# Mutations in a nanobody directed at a DUF4258 protein

The target is a DUF4258 domain-containing protein from an Acidobacteriota bacterium.

Target sequence: MNVLNRIKLKISRGEYNFSDHSIYDKLEIYGLTTEDILNAVSTCESIIKQTNDVRGTRYVILGSTINGMPIEVVCRFYNEKIYFITIYDYE

Starting nanobody (VHH), numbered sequentially rather than by an antibody scheme: QVQLQESGGGLVQAGGSLRLSCTYSGQSFSFVPMGWFRQAPGKERETVATILGGTGATQYADAVKGRFTISRDNAKDTVYLEMNSLKPEDTAVYYCASLRLDGGRLVADNWGQGTQVTVSS

Predicted complex (target, then binder):
Amino acid sequence: MNVLNRIKLKISRGEYNFSDHSIYDKLEIYGLTTEDILNAVSTCESIIKQTNDVRGTRYVILGSTINGMPIEVVCRFYNEKIYFITIYDYE
Amino acid sequence: QVQLQESGGGLVQAGGSLRLSCTYSGQSFSFVPMGWFRQAPGKERETVATILGGTGATQYADAVKGRFTISRDNAKDTVYLEMNSLKPEDTAVYYCASLRLDGGRLVADNWGQGTQVTVSS
Repeated sequence: MNVLNRIKLKISRGEYNFSDHSIYDKLEIYGLTTEDILNAVSTCESIIKQTNDVRGTRYVILGSTINGMPIEVVCRFYNEKIYFITIYDYE
Repeated sequence: QVQLQESGGGLVQAGGSLRLSCTYSGQSFSFVPMGWFRQAPGKERETVATILGGTGATQYADAVKGRFTISRDNAKDTVYLEMNSLKPEDTAVYYCASLRLDGGRLVADNWGQGTQVTVSS
């Protein structure tokens, strides 16, 4: 199973976390909710792997909010869950 | 309307280097995904490298990994392609493009005019 499908499977099983308050701060600034992040993952068809971080491999998902606007979502695997690290809104 | 202009092409010996530049005239460059593409005579245009606006995450075609580097300078509304260890097989017209998300994939939205790169043996 490819990495994107593994991430989508974890999301569908509720095996994810938004533990860092900084992502909630960004969601508030952008006028988004965690549902927009989940939508971006579910609708994404490609993923970019980043291995240049000392804390390990991260994945960049370019997907769409519920309202169809593009966002970049950064996540990683940790303790058998997906941890969402940050987002970038294109608006 | 978005306009793209490439520069920096030319003739170079195998093993040499070139840096291509592409200026973007439009709104909100820093959020626009960008790409370099190339088309050799008699071949289909192919993706060379892409770079995202937010994270700056990059992807490369297998044929150029380790030799080419895409980068962007948001202060100058410019995207670059640094090409090292050039081979005759790299001979092509190189195009800059802005990209957009369509159905979960990045697709070209606007194209530049192209710049010729010729690598002699």

All structures and binding effects described here come from computation, not measurement.

## p.Phe31Ile and p.Thr58Val

When p.Phe31Ile and p.Thr58Val are introduced into the starting nanobody, the initial baseline, predicted binding is essentially unchanged. In CDR1, Ile31 keeps the phenylalanine's contact with target Tyr90 and adds Glu91, while Val58 in CDR2, like threonine, only grazes target Ile48. Binder Arg105 loses its salt bridge to target Glu45. These changes may be minor or may offset each other, and neither mutation is kept.

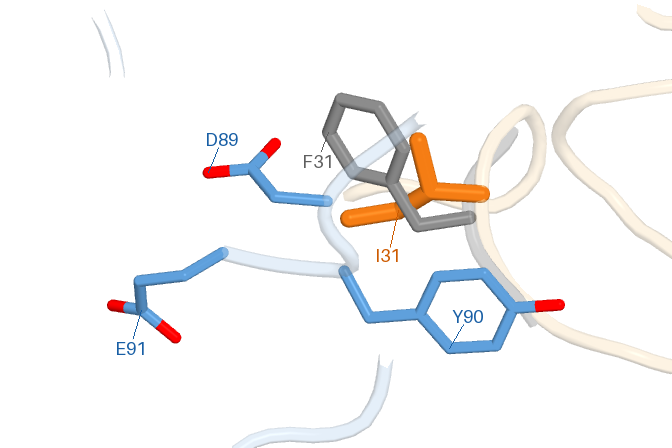
The p.Phe31Ile site, with the old side chain in gray, the new one in orange, and target Asp89, Tyr90 and Glu91 in blue. In every panel, a dashed line is a polar contact in that particular model; the text goes by what most predictions agree on, which may be fewer bonds.

## p.Phe31Met

Against the target, the p.Phe31Met variant is predicted to perform on a par with the baseline. Methionine lies against target Tyr90 as phenylalanine does, which suggests that this contact needs no aromatic ring from the binder. The baseline retains Phe31.

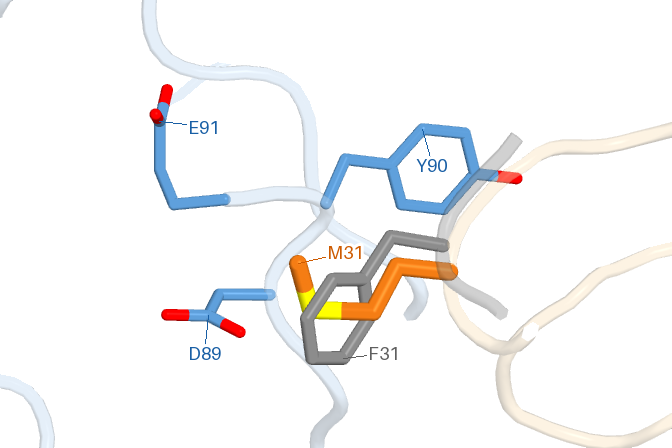
Close-up of p.Phe31Met with target Asp89, Tyr90 and Glu91.

## p.Thr55Gln

Bearing p.Thr55Gln, the binder is predicted to bind far less strongly. Thr55 in CDR2 rests against target Val60 and Tyr88 and hydrogen-bonds to Glu72 through both backbone and side chain. The variant cannot be placed reliably. Glutamine can also donate hydrogen bonds, but is probably too long to reproduce this arrangement.

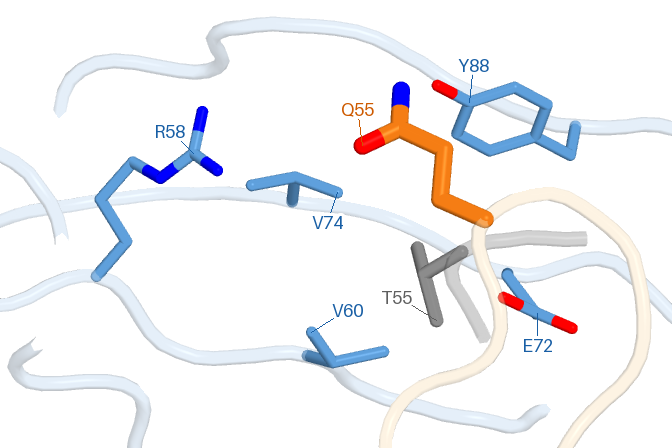
The p.Thr55Gln variant laid onto the baseline pose, with target Val60, Glu72 and Tyr88.

## p.Thr55Ile

For p.Thr55Ile, computed affinity is greatly diminished relative to the baseline, and no dependable binding mode emerges. Isoleucine preserves the branched shape of threonine but lacks its hydroxyl. The loss may reflect the missing hydrogen bond to target Glu72, the added bulk, or both.

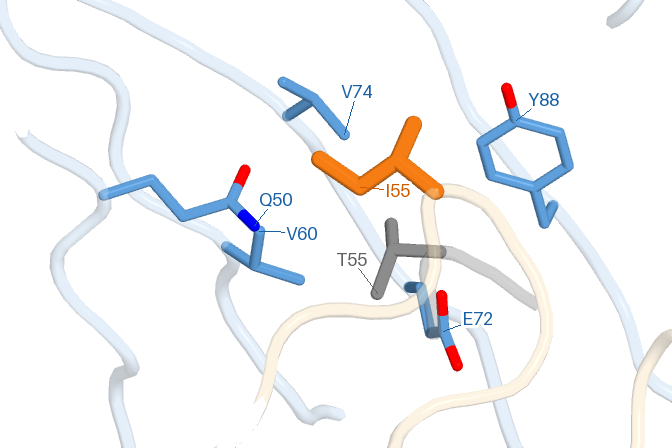
Close-up of p.Thr55Ile with target Val60, Glu72 and Tyr88.

## p.Ala57Val

One would expect the p.Ala57Val variant to bind more weakly than the baseline. Ala57 in CDR2 sits against Ile48 on a target strand. Valine offers more nonpolar surface, yet the variant's placement is uncertain, so there may be little room for more than a methyl group. Alanine stays.

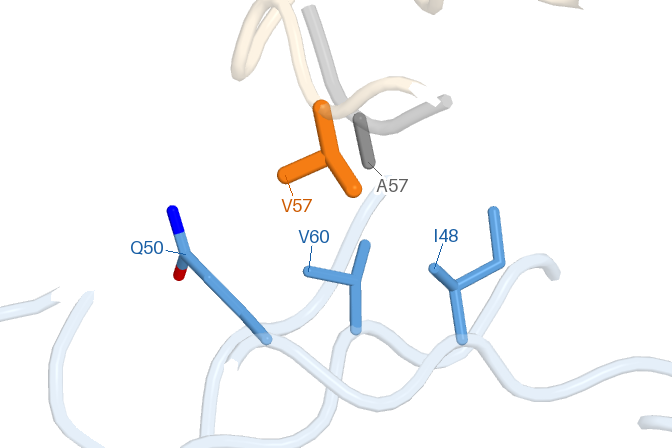
The p.Ala57Val site beside target Ile48, Gln50 and Val60.

## p.Gly104Asn

Introducing p.Gly104Asn decreases predicted affinity. Gly104 in CDR3 only brushes target Thr43, Glu45 and Ser46, and the variant has no well-defined pose. Such light contacts do not explain the loss, although the loop may need the small size or backbone freedom of glycine. The mutation is dropped.

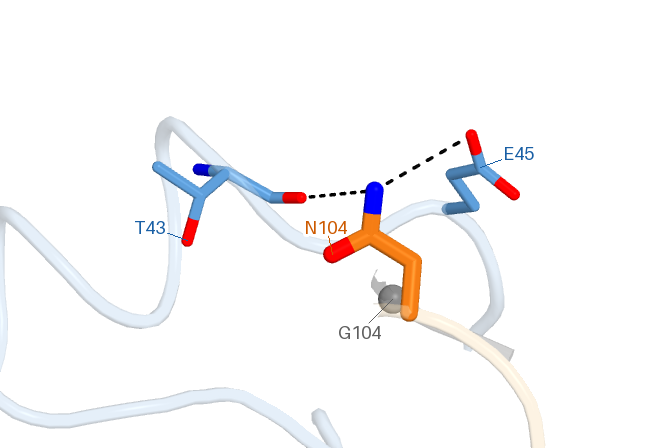
Close-up of p.Gly104Asn with target Thr43 and Glu45.

## p.Leu52Lys and p.Gly103Tyr

When p.Leu52Lys and p.Gly103Tyr enter the baseline together, modelled binding is severely weakened. Leu52 in CDR2 contacts target Ile48 and Glu72, whereas Gly103 in CDR3 scarcely reaches target Glu45. No reliable complex is obtained for the pair. Lysine may bring a charge onto a partly nonpolar surface, and tyrosine may distort CDR3, but their effects cannot be separated.

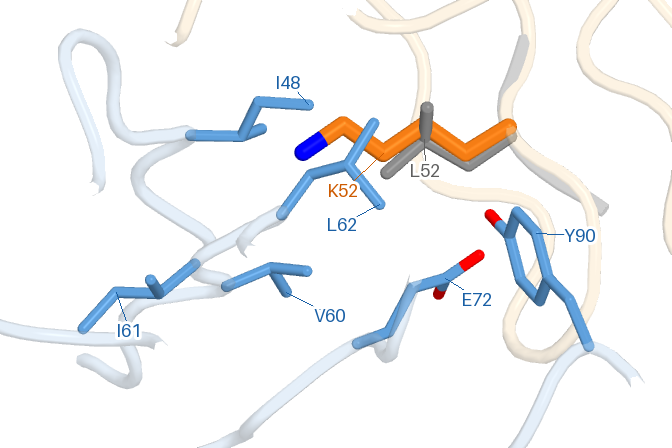
The p.Leu52Lys site, with the variant laid onto the baseline pose, near target Ile48, Val60, Leu62 and Glu72.

## p.Thr55Met

The p.Thr55Met variant performs far worse than the baseline in the prediction, and its position on the target is unresolved. Methionine is flexible and could in principle meet target Val60 and Tyr88, but has no hydroxyl for Glu72. Together with glutamine and isoleucine, it points to a site that needs a compact hydrogen-bond donor. The starting sequence remains the baseline.

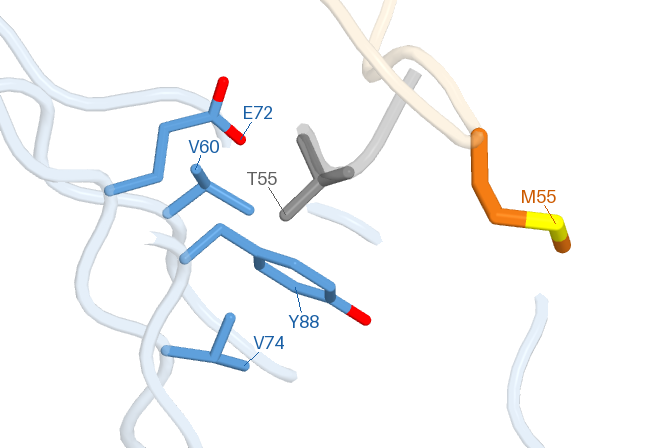
The p.Thr55Met variant laid onto the baseline pose, with target Val60, Glu72, Val74 and Tyr88.

## p.Gly54Arg

Bearing p.Gly54Arg, the binder is predicted to bind more strongly. Gly54 in CDR2 offers only a backbone hydrogen bond to target Glu72. Arginine keeps that bond, lies against target Glu72, Tyr88 and Tyr90, and engages Asp89 through a salt bridge and a hydrogen bond to its backbone. Binder Leu52 also gains contact with target Leu62.

A long side chain with a positive tip appears well suited to this patch of aromatic rings and carboxylates. The variant becomes the baseline.

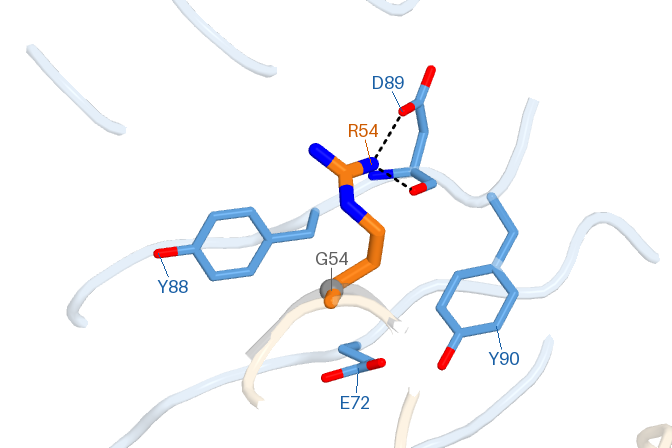
Close-up of p.Gly54Arg with target Glu72, Tyr88, Asp89 and Tyr90.

## p.Arg54Asn

With p.Arg54Asn, computed affinity falls far below that of the new baseline, and the binding mode becomes uncertain. Asparagine is polar but short and neutral. It cannot form the salt bridge to target Asp89 and probably covers less of Tyr88 and Tyr90.

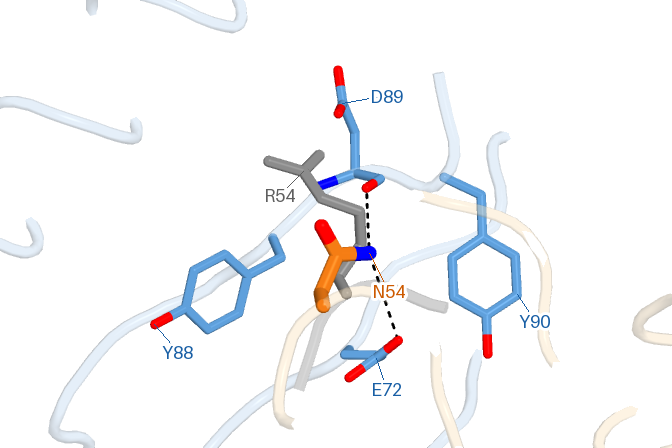
The p.Arg54Asn site among target Glu72, Tyr88, Asp89 and Tyr90.

## p.Gly104Ala

One would expect the p.Gly104Ala variant to bind much more weakly than the baseline. In the complex containing binder Arg54, the backbone of Gly104 hydrogen-bonds to the backbone of target Glu45. Adding only a methyl group leaves no trustworthy pose, which suggests that this close approach, or the loop shape behind it, requires glycine.

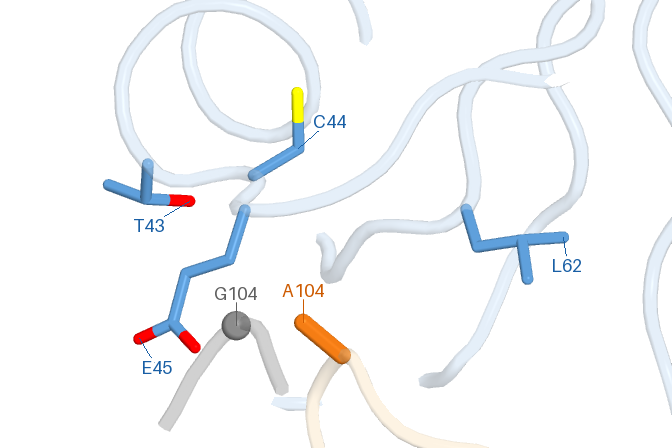
Close-up of p.Gly104Ala with target Thr43, Cys44, Glu45 and Leu62.

## p.Gly104Phe

Introducing p.Gly104Phe sharply decreases predicted affinity. The variant has no settled placement, so nothing indicates that its ring finds a useful contact. More plausibly, it obstructs the backbone pairing that glycine makes with target Glu45.

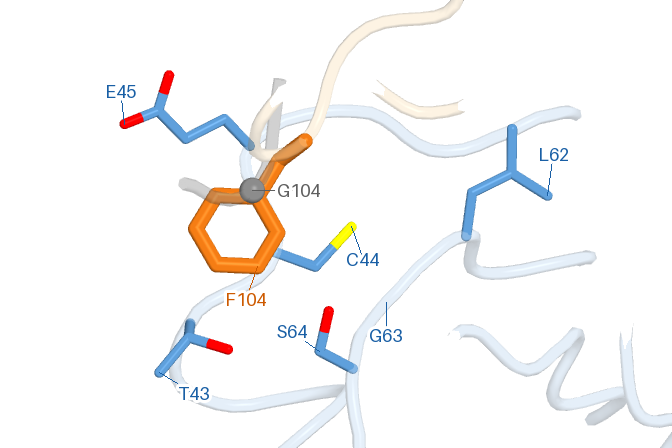
The p.Gly104Phe site near target Thr43, Glu45, Leu62 and Ser64.

## p.Leu101Tyr and p.Arg105Tyr

When p.Leu101Tyr and p.Arg105Tyr are introduced into CDR3, modelled binding is greatly weakened. In the baseline, binder Leu101 lies across target Leu62, Gly63 and Ser64, and binder Arg105 contacts target Glu45 and forms a salt bridge with it. The tyrosines' contacts cannot be assigned with confidence. Crowding at position 101 and loss of charge at 105 are both possible causes, although the first variant loses the same salt bridge at no evident net cost.

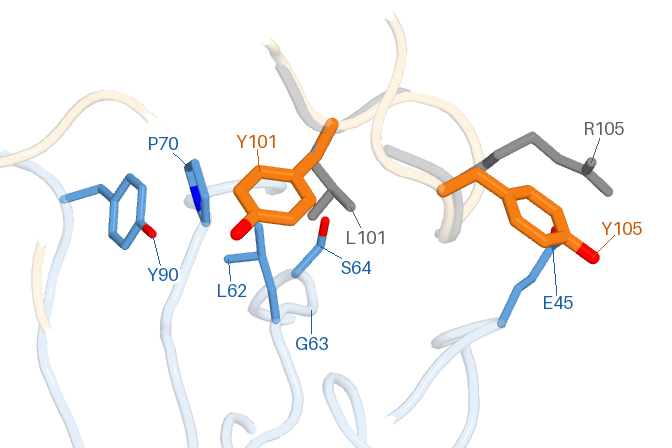
The p.Leu101Tyr and p.Arg105Tyr variant laid onto the baseline pose, with target Glu45, Leu62, Gly63 and Ser64.

## p.Gly104Arg

Against the target, the p.Gly104Arg variant is predicted to fare far worse than the baseline. Arginine might seem a natural partner for target Glu45, but no convincing complex results. Glycine bonds to the backbone of that residue, and a complementary charge apparently cannot compensate for disturbing this fit.

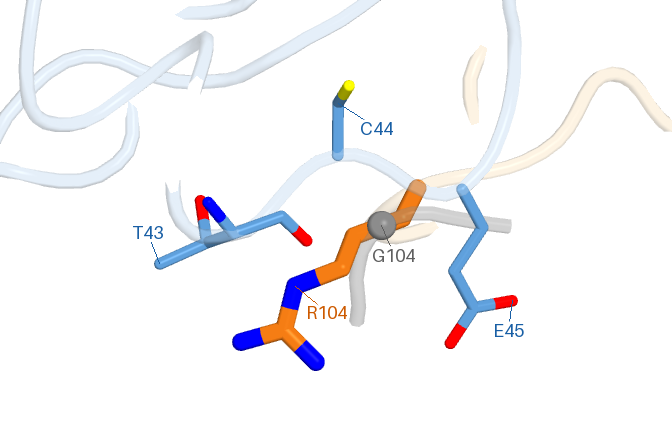
Close-up of p.Gly104Arg with target Thr43, Cys44 and Glu45.

## p.Arg54Ser

Bearing p.Arg54Ser, the binder is expected to bind much less strongly, and its pose is indeterminate. Like asparagine, serine lacks the reach and charge with which arginine engages target Tyr88, Asp89 and Tyr90. Polarity alone seems insufficient here.

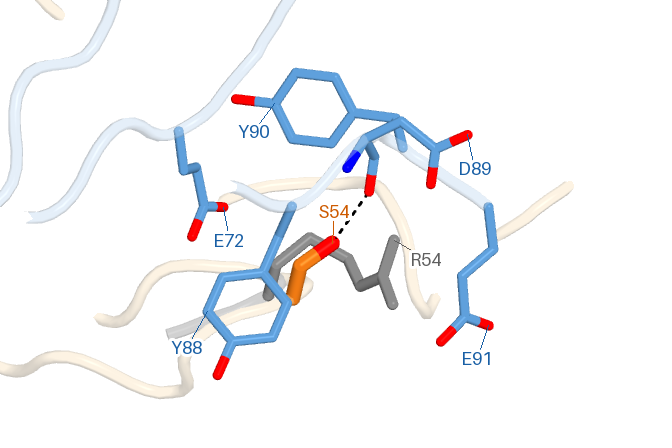
The p.Arg54Ser site with target Glu72, Tyr88, Asp89 and Tyr90.

## p.Gly104Leu

For p.Gly104Leu, predicted affinity is far lower than that of the baseline. No reliable arrangement replaces the one in which glycine bonds to target Glu45. Small, polar, aromatic, charged and aliphatic replacements all lose ground, so the constraint is probably geometric.

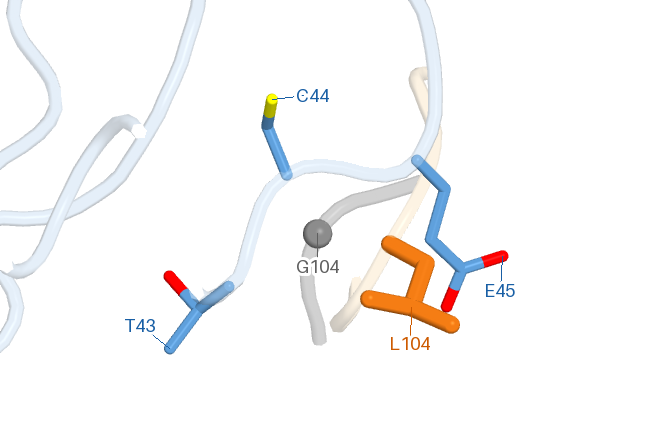
The p.Gly104Leu variant laid onto the baseline pose, with target Thr43, Cys44 and Glu45.

## p.Gly53Asn

One would expect the p.Gly53Asn variant to bind far more weakly than the baseline. Gly53 in CDR2 makes a backbone hydrogen bond to target Tyr90, whereas the variant cannot be positioned with certainty. A side chain here may crowd the target or reshape the turn that presents binder Arg54 and Thr55. The baseline still carries only p.Gly54Arg.

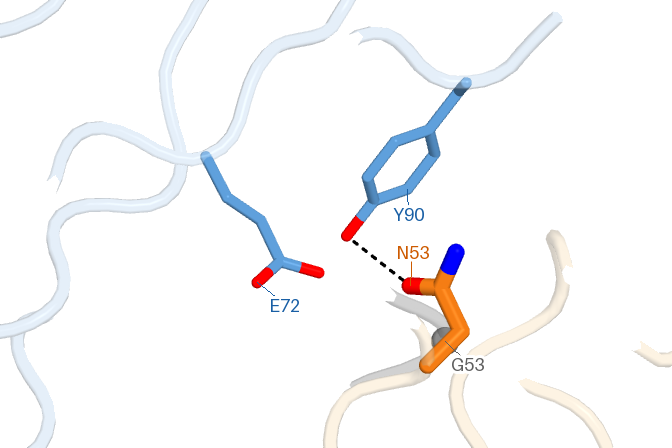
Close-up of p.Gly53Asn with target Glu72 and Tyr90.

## p.Leu52Phe

Introducing p.Leu52Phe increases predicted affinity. Phenylalanine preserves the leucine's contacts with target Ile48, Leu62 and Glu72 and extends to Val60, while binder Pro33 gains contact with target Leu62. The broader ring probably covers the nonpolar face of these strands more completely. This mutation joins p.Gly54Arg in the baseline.

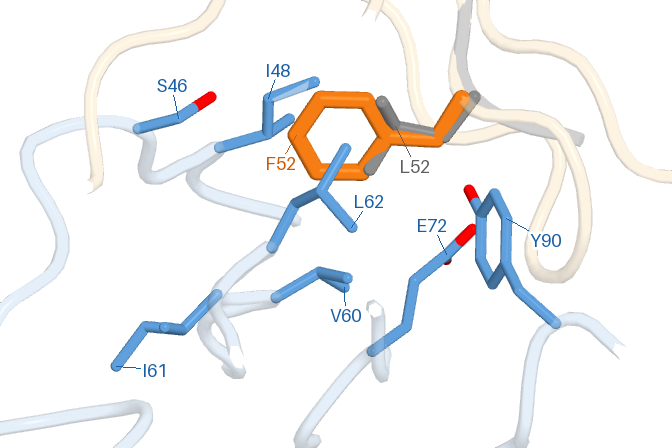
The p.Leu52Phe site with target Ile48, Val60, Leu62 and Glu72.

## p.Phe31Arg and p.Val32Pro

When p.Phe31Arg and p.Val32Pro are introduced into CDR1, predicted binding is greatly improved. In the current baseline, binder Phe31 rests on target Glu91 and binder Val32 has no persistent contact. Their replacements only skim target Tyr90. The new packing comes from binder Phe29, which now meets target Met69, Pro70 and Tyr90, while binder Gln59 loses a hydrogen bond to the backbone of target Ile47.

The benefit therefore seems indirect, perhaps arising from a loop rearrangement that presents Phe29 to the target. Proline restricts backbone motion and could favor such a shape, but neither mutation is tested alone, so the gain belongs to the pair. Both are kept.

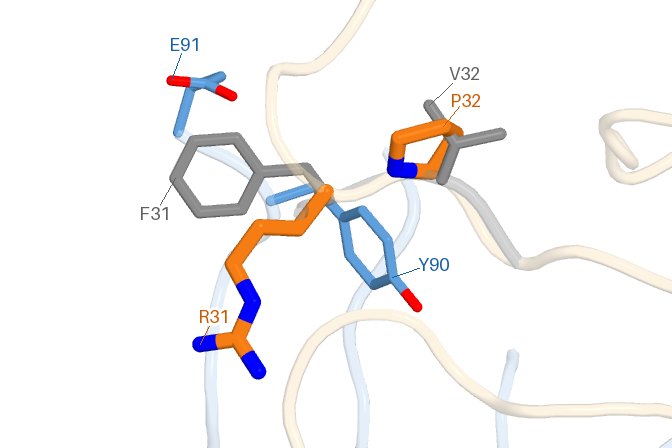
Close-up of p.Phe31Arg and p.Val32Pro with target Tyr90 and Glu91.

## p.Phe31Arg, p.Val32Pro, p.Leu52Phe and p.Gly54Arg together

The best design overall combines these four mutations. It is predicted to bind far better than the starting nanobody, and its interface is modelled with confidence.

Final sequence: QVQLQESGGGLVQAGGSLRLSCTYSGQSFSRPPMGWFRQAPGKERETVATIFGRTGATQYADAVKGRFTISRDNAKDTVYLEMNSLKPEDTAVYYCASLRLDGGRLVADNWGQGTQVTVSS

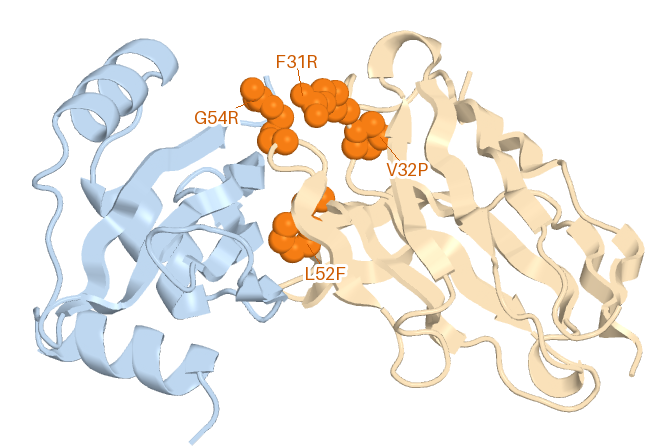
The whole final complex, with the target in pale blue, the binder in pale orange and the side chains that differ from the start as orange spheres.

The predictions favor a binder that covers the target's nonpolar strand surface while hydrogen-bonding to its Glu72. CDR2 does much of this work. An aromatic ring at binder position 52 spans target Ile48, Val60 and Leu62, and the backbones of binder residues 53 to 55 all bond to target Glu72. Within that turn, the preferred residues are glycine at 53, a long, positive arginine at 54 to reach target Asp89 and its flanking tyrosines, and a compact, hydroxyl-bearing threonine at 55. A small alanine at 57 suits target Ile48 and Val60.

In CDR1, the favored loop carries Arg31 with Pro32 and lays Phe29 against target Met69, Pro70, Tyr90 and Glu91, while binder Pro33 meets target Leu62 and Tyr90. In CDR3, Leu101 and Leu106 add nonpolar contact with target Leu62. Binder Gly104 pairs with the backbone of target Glu45, which binder Arg105 also touches, now without a salt bridge.

The predictions disfavor replacing binder Gly104, putting asparagine at 53, shortening Arg54 to a neutral polar residue, and enlarging Thr55 or Ala57. They also disfavor lysine at 52 combined with tyrosine at 103, and paired tyrosines at 101 and 105. Added bulk is favored at 52 and 54, where it reaches more of the target while preserving the existing contacts.